# Nanobody swaps against a RelE/ParE family toxin

The target is a RelE/ParE family toxin from a type II toxin-antitoxin system of Enterobacterales. Its modelled binding site spans helices, strands and a loop, mixing hydrophobic side chains with basic ones.

Target: MTHTTEQHLRPKTIDWRGSSLDDLKQLPLTLRALAGRELRKVQFGEDPADFKVIADWGAGVVEIRLNDEHHSGRVVYVAKFAERLYVLHSFIKKSQKTRNEDVVIIKTRYREVIAERTRSKV

Starting nanobody: QVQLVETGGGLVQPGGSLRLSCTASGYTSSSSAMNWVRQAPGKGLEWLSGISGNGGTKYYVDSVKGRFTISRDNAKNTLYLQMNSLQPDDTAVYFCARSYGGILFFLAEYWGQGTQVTVSS

Folding the sequences together gives this model.
Amino acid sequence: MTHTTEQHLRPKTIDWRGSSLDDLKQLPLTLRALAGRELRKVQFGEDPADFKVIADWGAGVVEIRLNDEHHSGRVVYVAKFAERLYVLHSFIKKSQKTRNEDVVIIKTRYREVIAERTRSKV
Amino acid sequence: QVQLVETGGGLVQPGGSLRLSCTASGYTSSSSAMNWVRQAPGKGLEWLSGISGNGGTKYYVDSVKGRFTISRDNAKNTLYLQMNSLQPDDTAVYFCARSYGGILFFLAEYWGQGTQVTVSS
Repeated sequence: MTHTTEQHLRPKTIDWRGSSLDDLKQLPLTLRALAGRELRKVQFGEDPADFKVIADWGAGVVEIRLNDEHHSGRVVYVAKFAERLYVLHSFIKKSQKTRNEDVVIIKTRYREVIAERTRSKV
Repeated sequence: QVQLVETGGGLVQPGGSLRLSCTASGYTSSSSAMNWVRQAPGKGLEWLSGISGNGGTKYYVDSVKGRFTISRDNAKNTLYLQMNSLQPDDTAVYFCARSYGGILFFLAEYWGQGTQVTVSS
């Protein structure tokens, strides 16, 4: 099929909130490589291979699930905006339940993103 | 701010060759990993190839291995994609991208505006 639509979607720019990039860089090497590949998909408008939508943390908040032989990692983002992908938090998950400290970070940065987007509206 | 400009696209017959260039501005003295990505009509973005900052490591998606060659000239801040044996399904807008370094080399930080490649008899 040579033409189906005339719409063009540009890849999203990544906006790393707080320490989220540095935290991602400190993940074990295998999880770091997986995070990069999965975020590339989201940047191009695709879904990660393994993810969970977590509306309790904010509308459009998604958690990428990353696993290797020894670790479980998470990258949390919001990408409901046309031009930007916001990475809110990157961390190692040490138990079935996400730690309250990580949830507070995610919610805080989500609210900051929403406030910033609201102020920028004309 | 980094700006990327692609050139070298055009119309070519099946089996033909094209060389794309991507010139970066806003660099001072360091080299960043770079990628080529394309978007065919009515399809999503497809990553094709990446190259490390110093040019020593190159990566390709299987569908272009052996036909496409990525290279760079850091003195000119220019990235290249040599495309041989082009077929109609290579028709797309081709973008260059600056990426993060190291293991994140394929995660794009900045994108160009694209150059059209059309393969048609």

Any effect on binding described here, like every structure, is computed rather than measured. Numbering runs sequentially along each chain, without an antibody scheme. The starting nanobody, which has no reliable docked position, is the first running best.

## Tyr100→Gly, Leu104→Phe and Phe106→His

These swaps all sit in the binder's CDR3 loop, whose starting contacts are unknown. The mutant comes out behind in the prediction. It too lacks a reliable pose, so contacts cannot explain why.

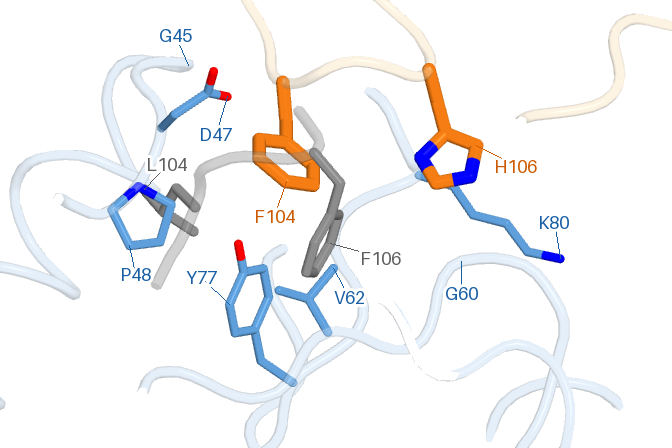
Leu104→Phe and Phe106→His, with the old binder overlaid on the new pose, show old side chains in gray, new ones in orange and target residues including Asp47, Val62 and Tyr77 in blue. In every panel, a dashed line is a polar contact in that particular model; the text goes by what most predictions agree on, which may be fewer bonds.

## Tyr100→Arg

Here only Tyr100 changes, again with no known partner. The predicted effect is negative, and the placement remains too uncertain to suggest a reason.

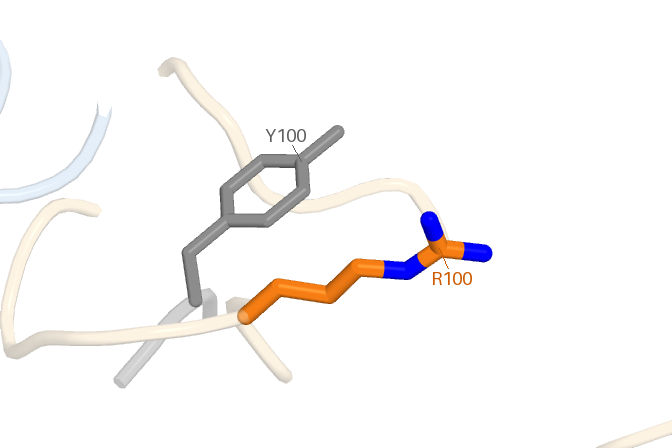
Tyr100→Arg, with the old binder overlaid on the new pose and no target residue near enough to draw.

## Tyr100→Pro, Gly101→Leu and Glu109→Asp

These CDR3 residues also have no assignable contacts at the start. The modelled interaction gets much stronger, and this mutant becomes the running best.

A credible pose emerges, with Pro100 against target Leu21 and Leu101 against target Leu24. Asp109 nestles against target Ile14 and Trp16, pairing backbone to backbone with the former and hydrogen bonding to the latter. Adding proline and removing glycine may stiffen the loop, but no single swap can take the credit.

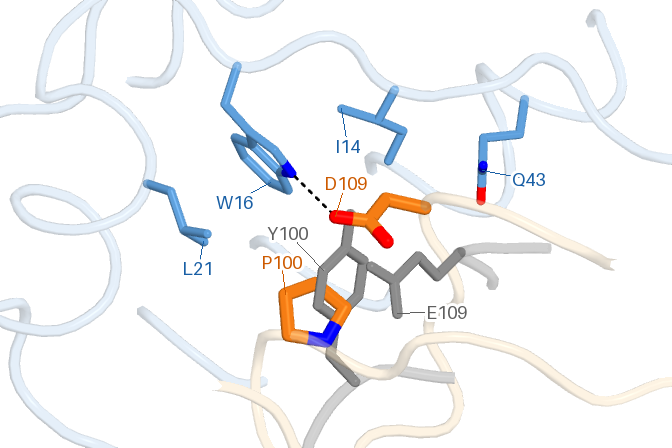
Glu109→Asp and Tyr100→Pro beside target Ile14, Trp16, Leu21 and Gln43.

## Pro100→Tyr, Leu107→Asp and Asp109→Glu

Pro100 touches target Leu21, Asp109 holds the target's Ile14 strand, and CDR3's Leu107 sits in a pocket of target Ile14, Trp16, Gly36, Leu39 and Arg40. The combination is predicted to be very damaging. Reliable docking disappears, perhaps from the two reversions, the charge in a largely greasy pocket, or both.

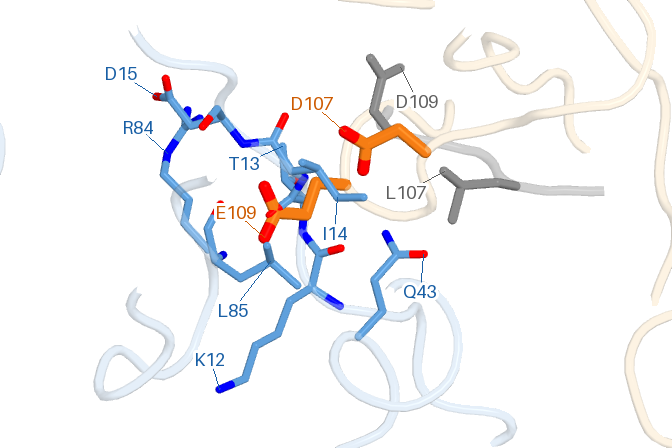
Leu107→Asp and Asp109→Glu overlaid on the earlier pose, near target Thr13, Ile14 and Gln43.

## Thr57→Asn

Thr57, in CDR2, has no lasting contact with the target. The modelled interaction gets weaker. Asn57 finds no partner either, and although binder Tyr110 gains a hydrogen bond to the target's Ile14 backbone, the contacts leave the decline unexplained.

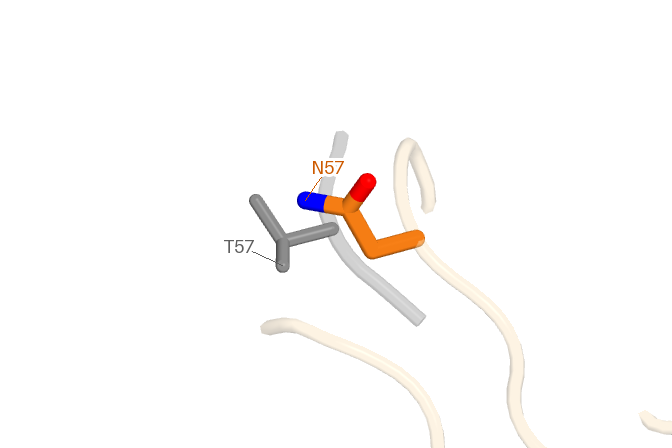
Thr57→Asn, with no target residue close enough to show.

## Leu107→Glu

Leu107 fills the pocket between the target's strand and helix. Glutamate is predicted to diminish binding sharply. The nanobody docks differently and Glu107 keeps no consistent contact, probably because burying a carboxylate is costly even near target Arg40.

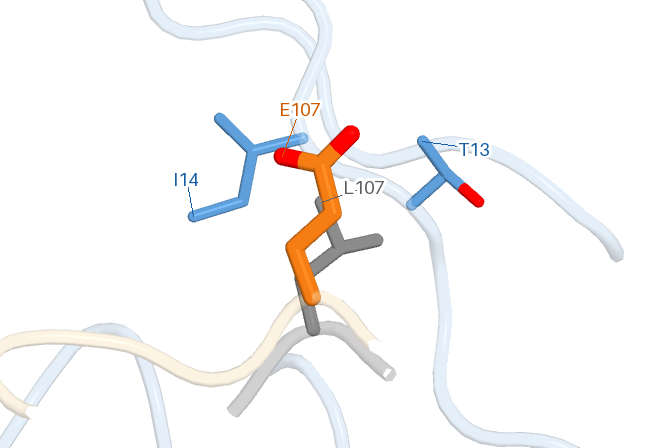
Leu107→Glu near target Thr13 and Ile14, with the old binder overlaid on the new pose.

## Leu107→Tyr

The same leucine, resting against target Trp16 and Leu39, now becomes aromatic. This mutant comes out far behind in the prediction. No dependable pose remains, which suggests that the ring is too bulky for the pocket.

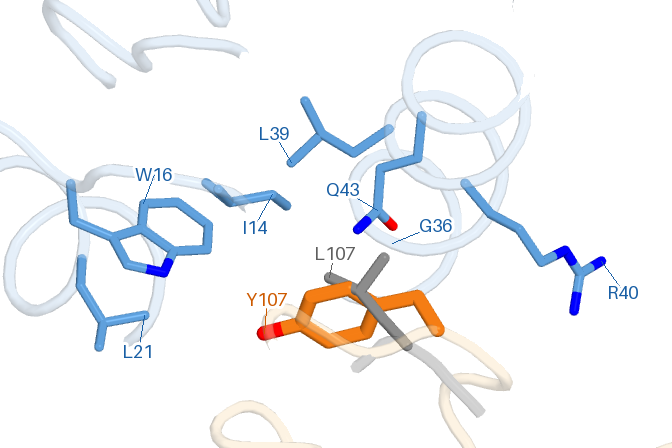
Leu107→Tyr among target Ile14, Trp16, Gly36, Leu39 and Arg40.

## Leu107→Thr

Threonine puts a shorter, polar side chain where leucine spans the pocket. The predicted effect is strongly negative. Thr107 still touches target Gly36 and hydrogen bonds to target Gln43, but that apparently cannot replace the lost hydrophobic packing.

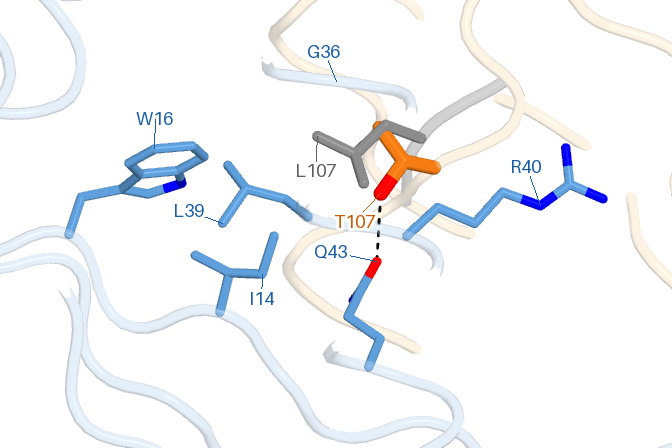
Leu107→Thr with target Ile14, Trp16, Gly36 and Gln43.

## Asp109→Lys

Asp109 hydrogen bonds to target Ile14 and Trp16. With its charge reversed, the modelled interaction gets much weaker. The docking turns uncertain, plausibly because lysine cannot accept a hydrogen bond from the tryptophan ring.

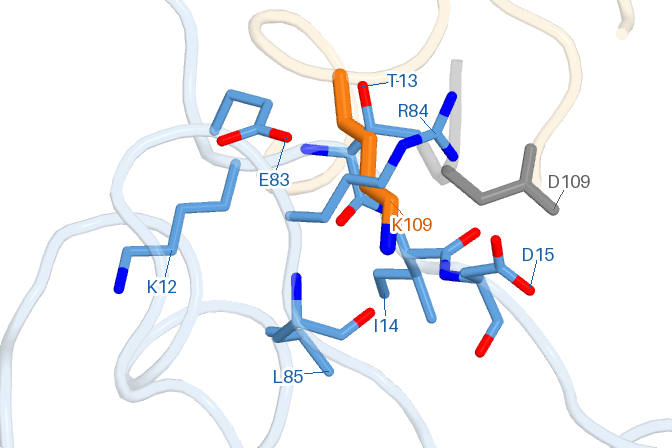
Asp109→Lys overlaid on the earlier pose, near target Lys12, Ile14, Asp15 and Arg84.

## Asp109→Trp

A large aromatic replaces the aspartate lying against target Ile14 and Trp16. The swap is predicted to be highly damaging, and the nanobody has no convincing placement. Extra hydrophobic surface seems a poor substitute for a compact hydrogen bond acceptor.

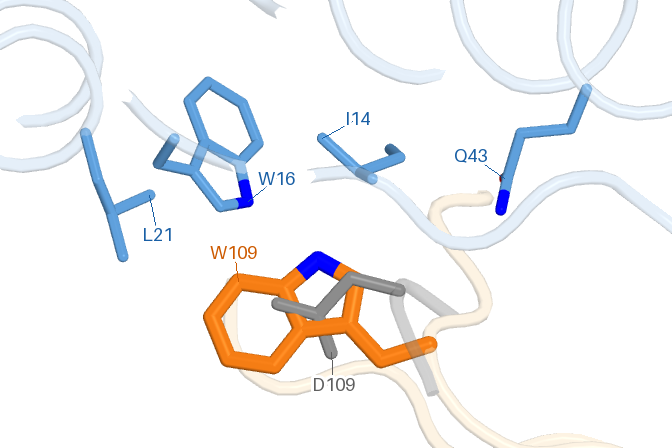
Asp109→Trp beside target Ile14, Trp16, Leu21 and Gln43.

## Ala33→Ser, Asn54→Asp and Asp109→Lys

Binder Ala33 (CDR1) and Asn54 (CDR2) have no persistent target contacts, while Asp109 pairs with the target strand. Together the swaps are predicted to diminish binding greatly, leaving no trustworthy pose. Asp109→Lys did the same alone, so it could account for the loss.

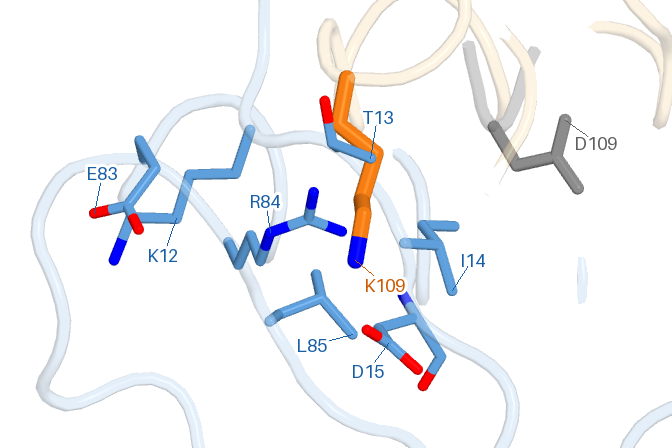
Asp109→Lys in this triple mutant, overlaid on the earlier pose near target Thr13, Ile14 and Arg84.

## Phe105→Asp

CDR3's Phe105 lies against target Leu29, Arg32 and Ala33, and its backbone hydrogen bonds to target Arg40. Aspartate is predicted to be tolerated, with little net change, and is not carried forward. Asp105 forms a salt bridge with target Arg32, which may offset the lost packing.

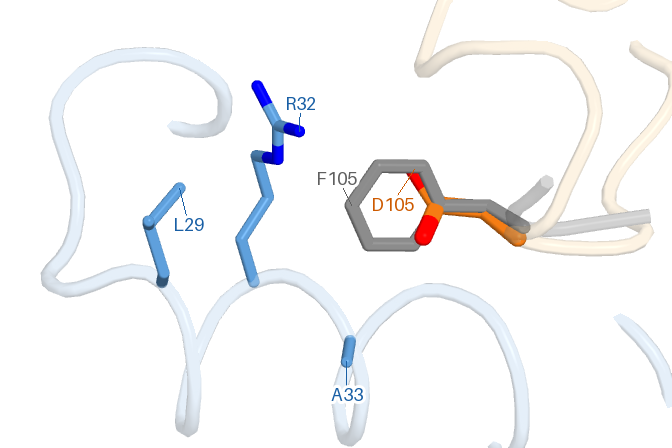
Phe105→Asp beside target Leu29, Arg32 and Ala33.

## Pro100→Lys, Leu101→Glu and Asp109→Leu

Pro100 and Leu101 cover target Leu21 and Leu24, and Asp109 bonds to the target strand. In the prediction, the mutant falls far behind, with no settled pose. The chemistry is probably mismatched, with charges facing leucines and a hydrocarbon replacing an acceptor, though the effects cannot be separated.

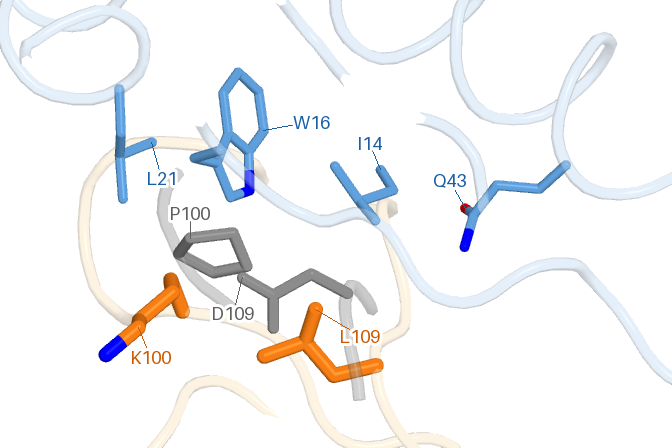
Asp109→Leu and Pro100→Lys near target Ile14, Trp16, Leu21 and Gln43.

## Tyr110→Gly

At the end of CDR3, Tyr110 leans on target Thr13 and hydrogen bonds to target Arg84. Removing its side chain makes the modelled interaction much weaker. Gly110 only grazes Thr13, and its flexibility may also loosen the neighbouring backbone pairing.

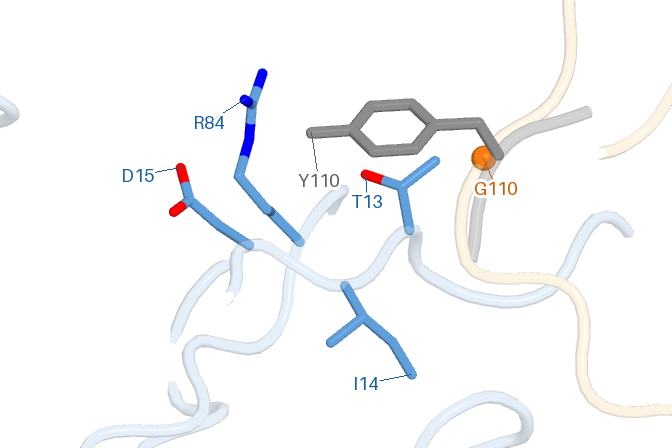
Tyr110→Gly with target Thr13, Ile14, Asp15 and Arg84.

## Phe105→Ile

A branched aliphatic side chain replaces the ring that touches target Leu29, Arg32 and Ala33. The swap is predicted to boost binding and joins the running best. Ile105 contacts only target Ala33. It may fit the helix surface more comfortably, but the contacts alone do not explain the gain.

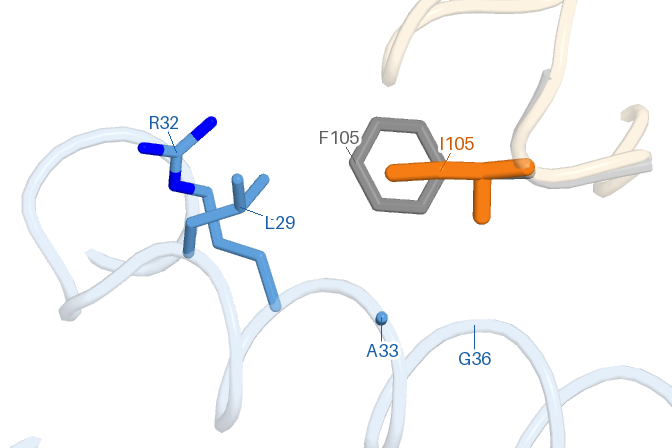
Phe105→Ile beside target Leu29, Arg32, Ala33 and Gly36.

## Leu101→Ile, Leu107→Asn and Tyr110→Thr

In the new running best, Leu101 meets target Leu24, Leu107 fills the pocket and Tyr110 rests on target Thr13. The predicted effect is heavily negative, and the pose becomes unreliable. Polar Asn107 is a plausible cause given the earlier swaps there, but the other two may contribute.

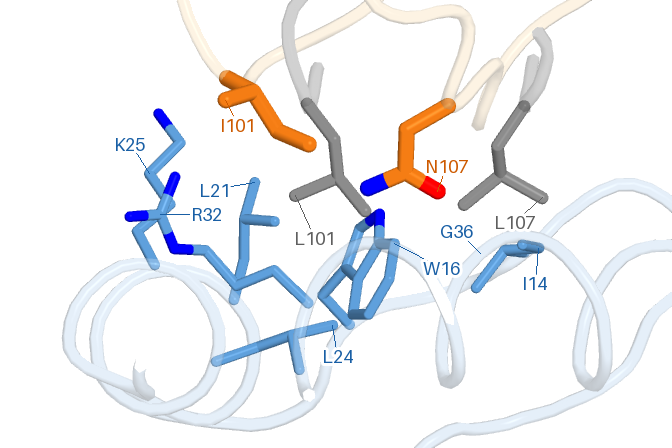
Leu107→Asn and Leu101→Ile overlaid on the earlier pose, near target Ile14, Trp16, Leu24 and Gly36.

## What this target wants from a binder

The overall best carries Tyr100→Pro, Gly101→Leu, Phe105→Ile and Glu109→Asp. It comes out far ahead of the start in the prediction, with moderate confidence in its interface.

Final nanobody: QVQLVETGGGLVQPGGSLRLSCTASGYTSSSSAMNWVRQAPGKGLEWLSGISGNGGTKYYVDSVKGRFTISRDNAKNTLYLQMNSLQPDDTAVYFCARSPLGILIFLADYWGQGTQVTVSS

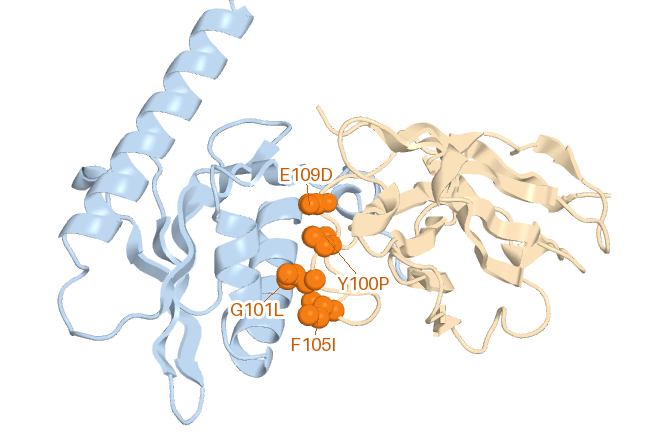
The final complex, with the target pale blue, the binder pale orange and side chains that differ from the start as orange spheres.

The predictions favor an interface carried by CDR3, with leucine at 107 in the pocket, aspartate at 109 against target Ile14 and Trp16, and tyrosine at 110 over target Thr13. Nonpolar Pro100 and Leu101 suit target Leu21 and Leu24, though neither was tested alone. Position 105 is more forgiving, accepting aspartate and doing best with isoleucine.

In support, the backbones of binder Phe106 and Ala108 hydrogen bond to target Arg40 and Gln43, respectively. Framework Leu45 touches target Phe44, and framework Trp111 touches target Pro11.

The predictions argue against acidic, polar or bulky replacements at 107, lysine or tryptophan at 109, and stripping the side chain from 110.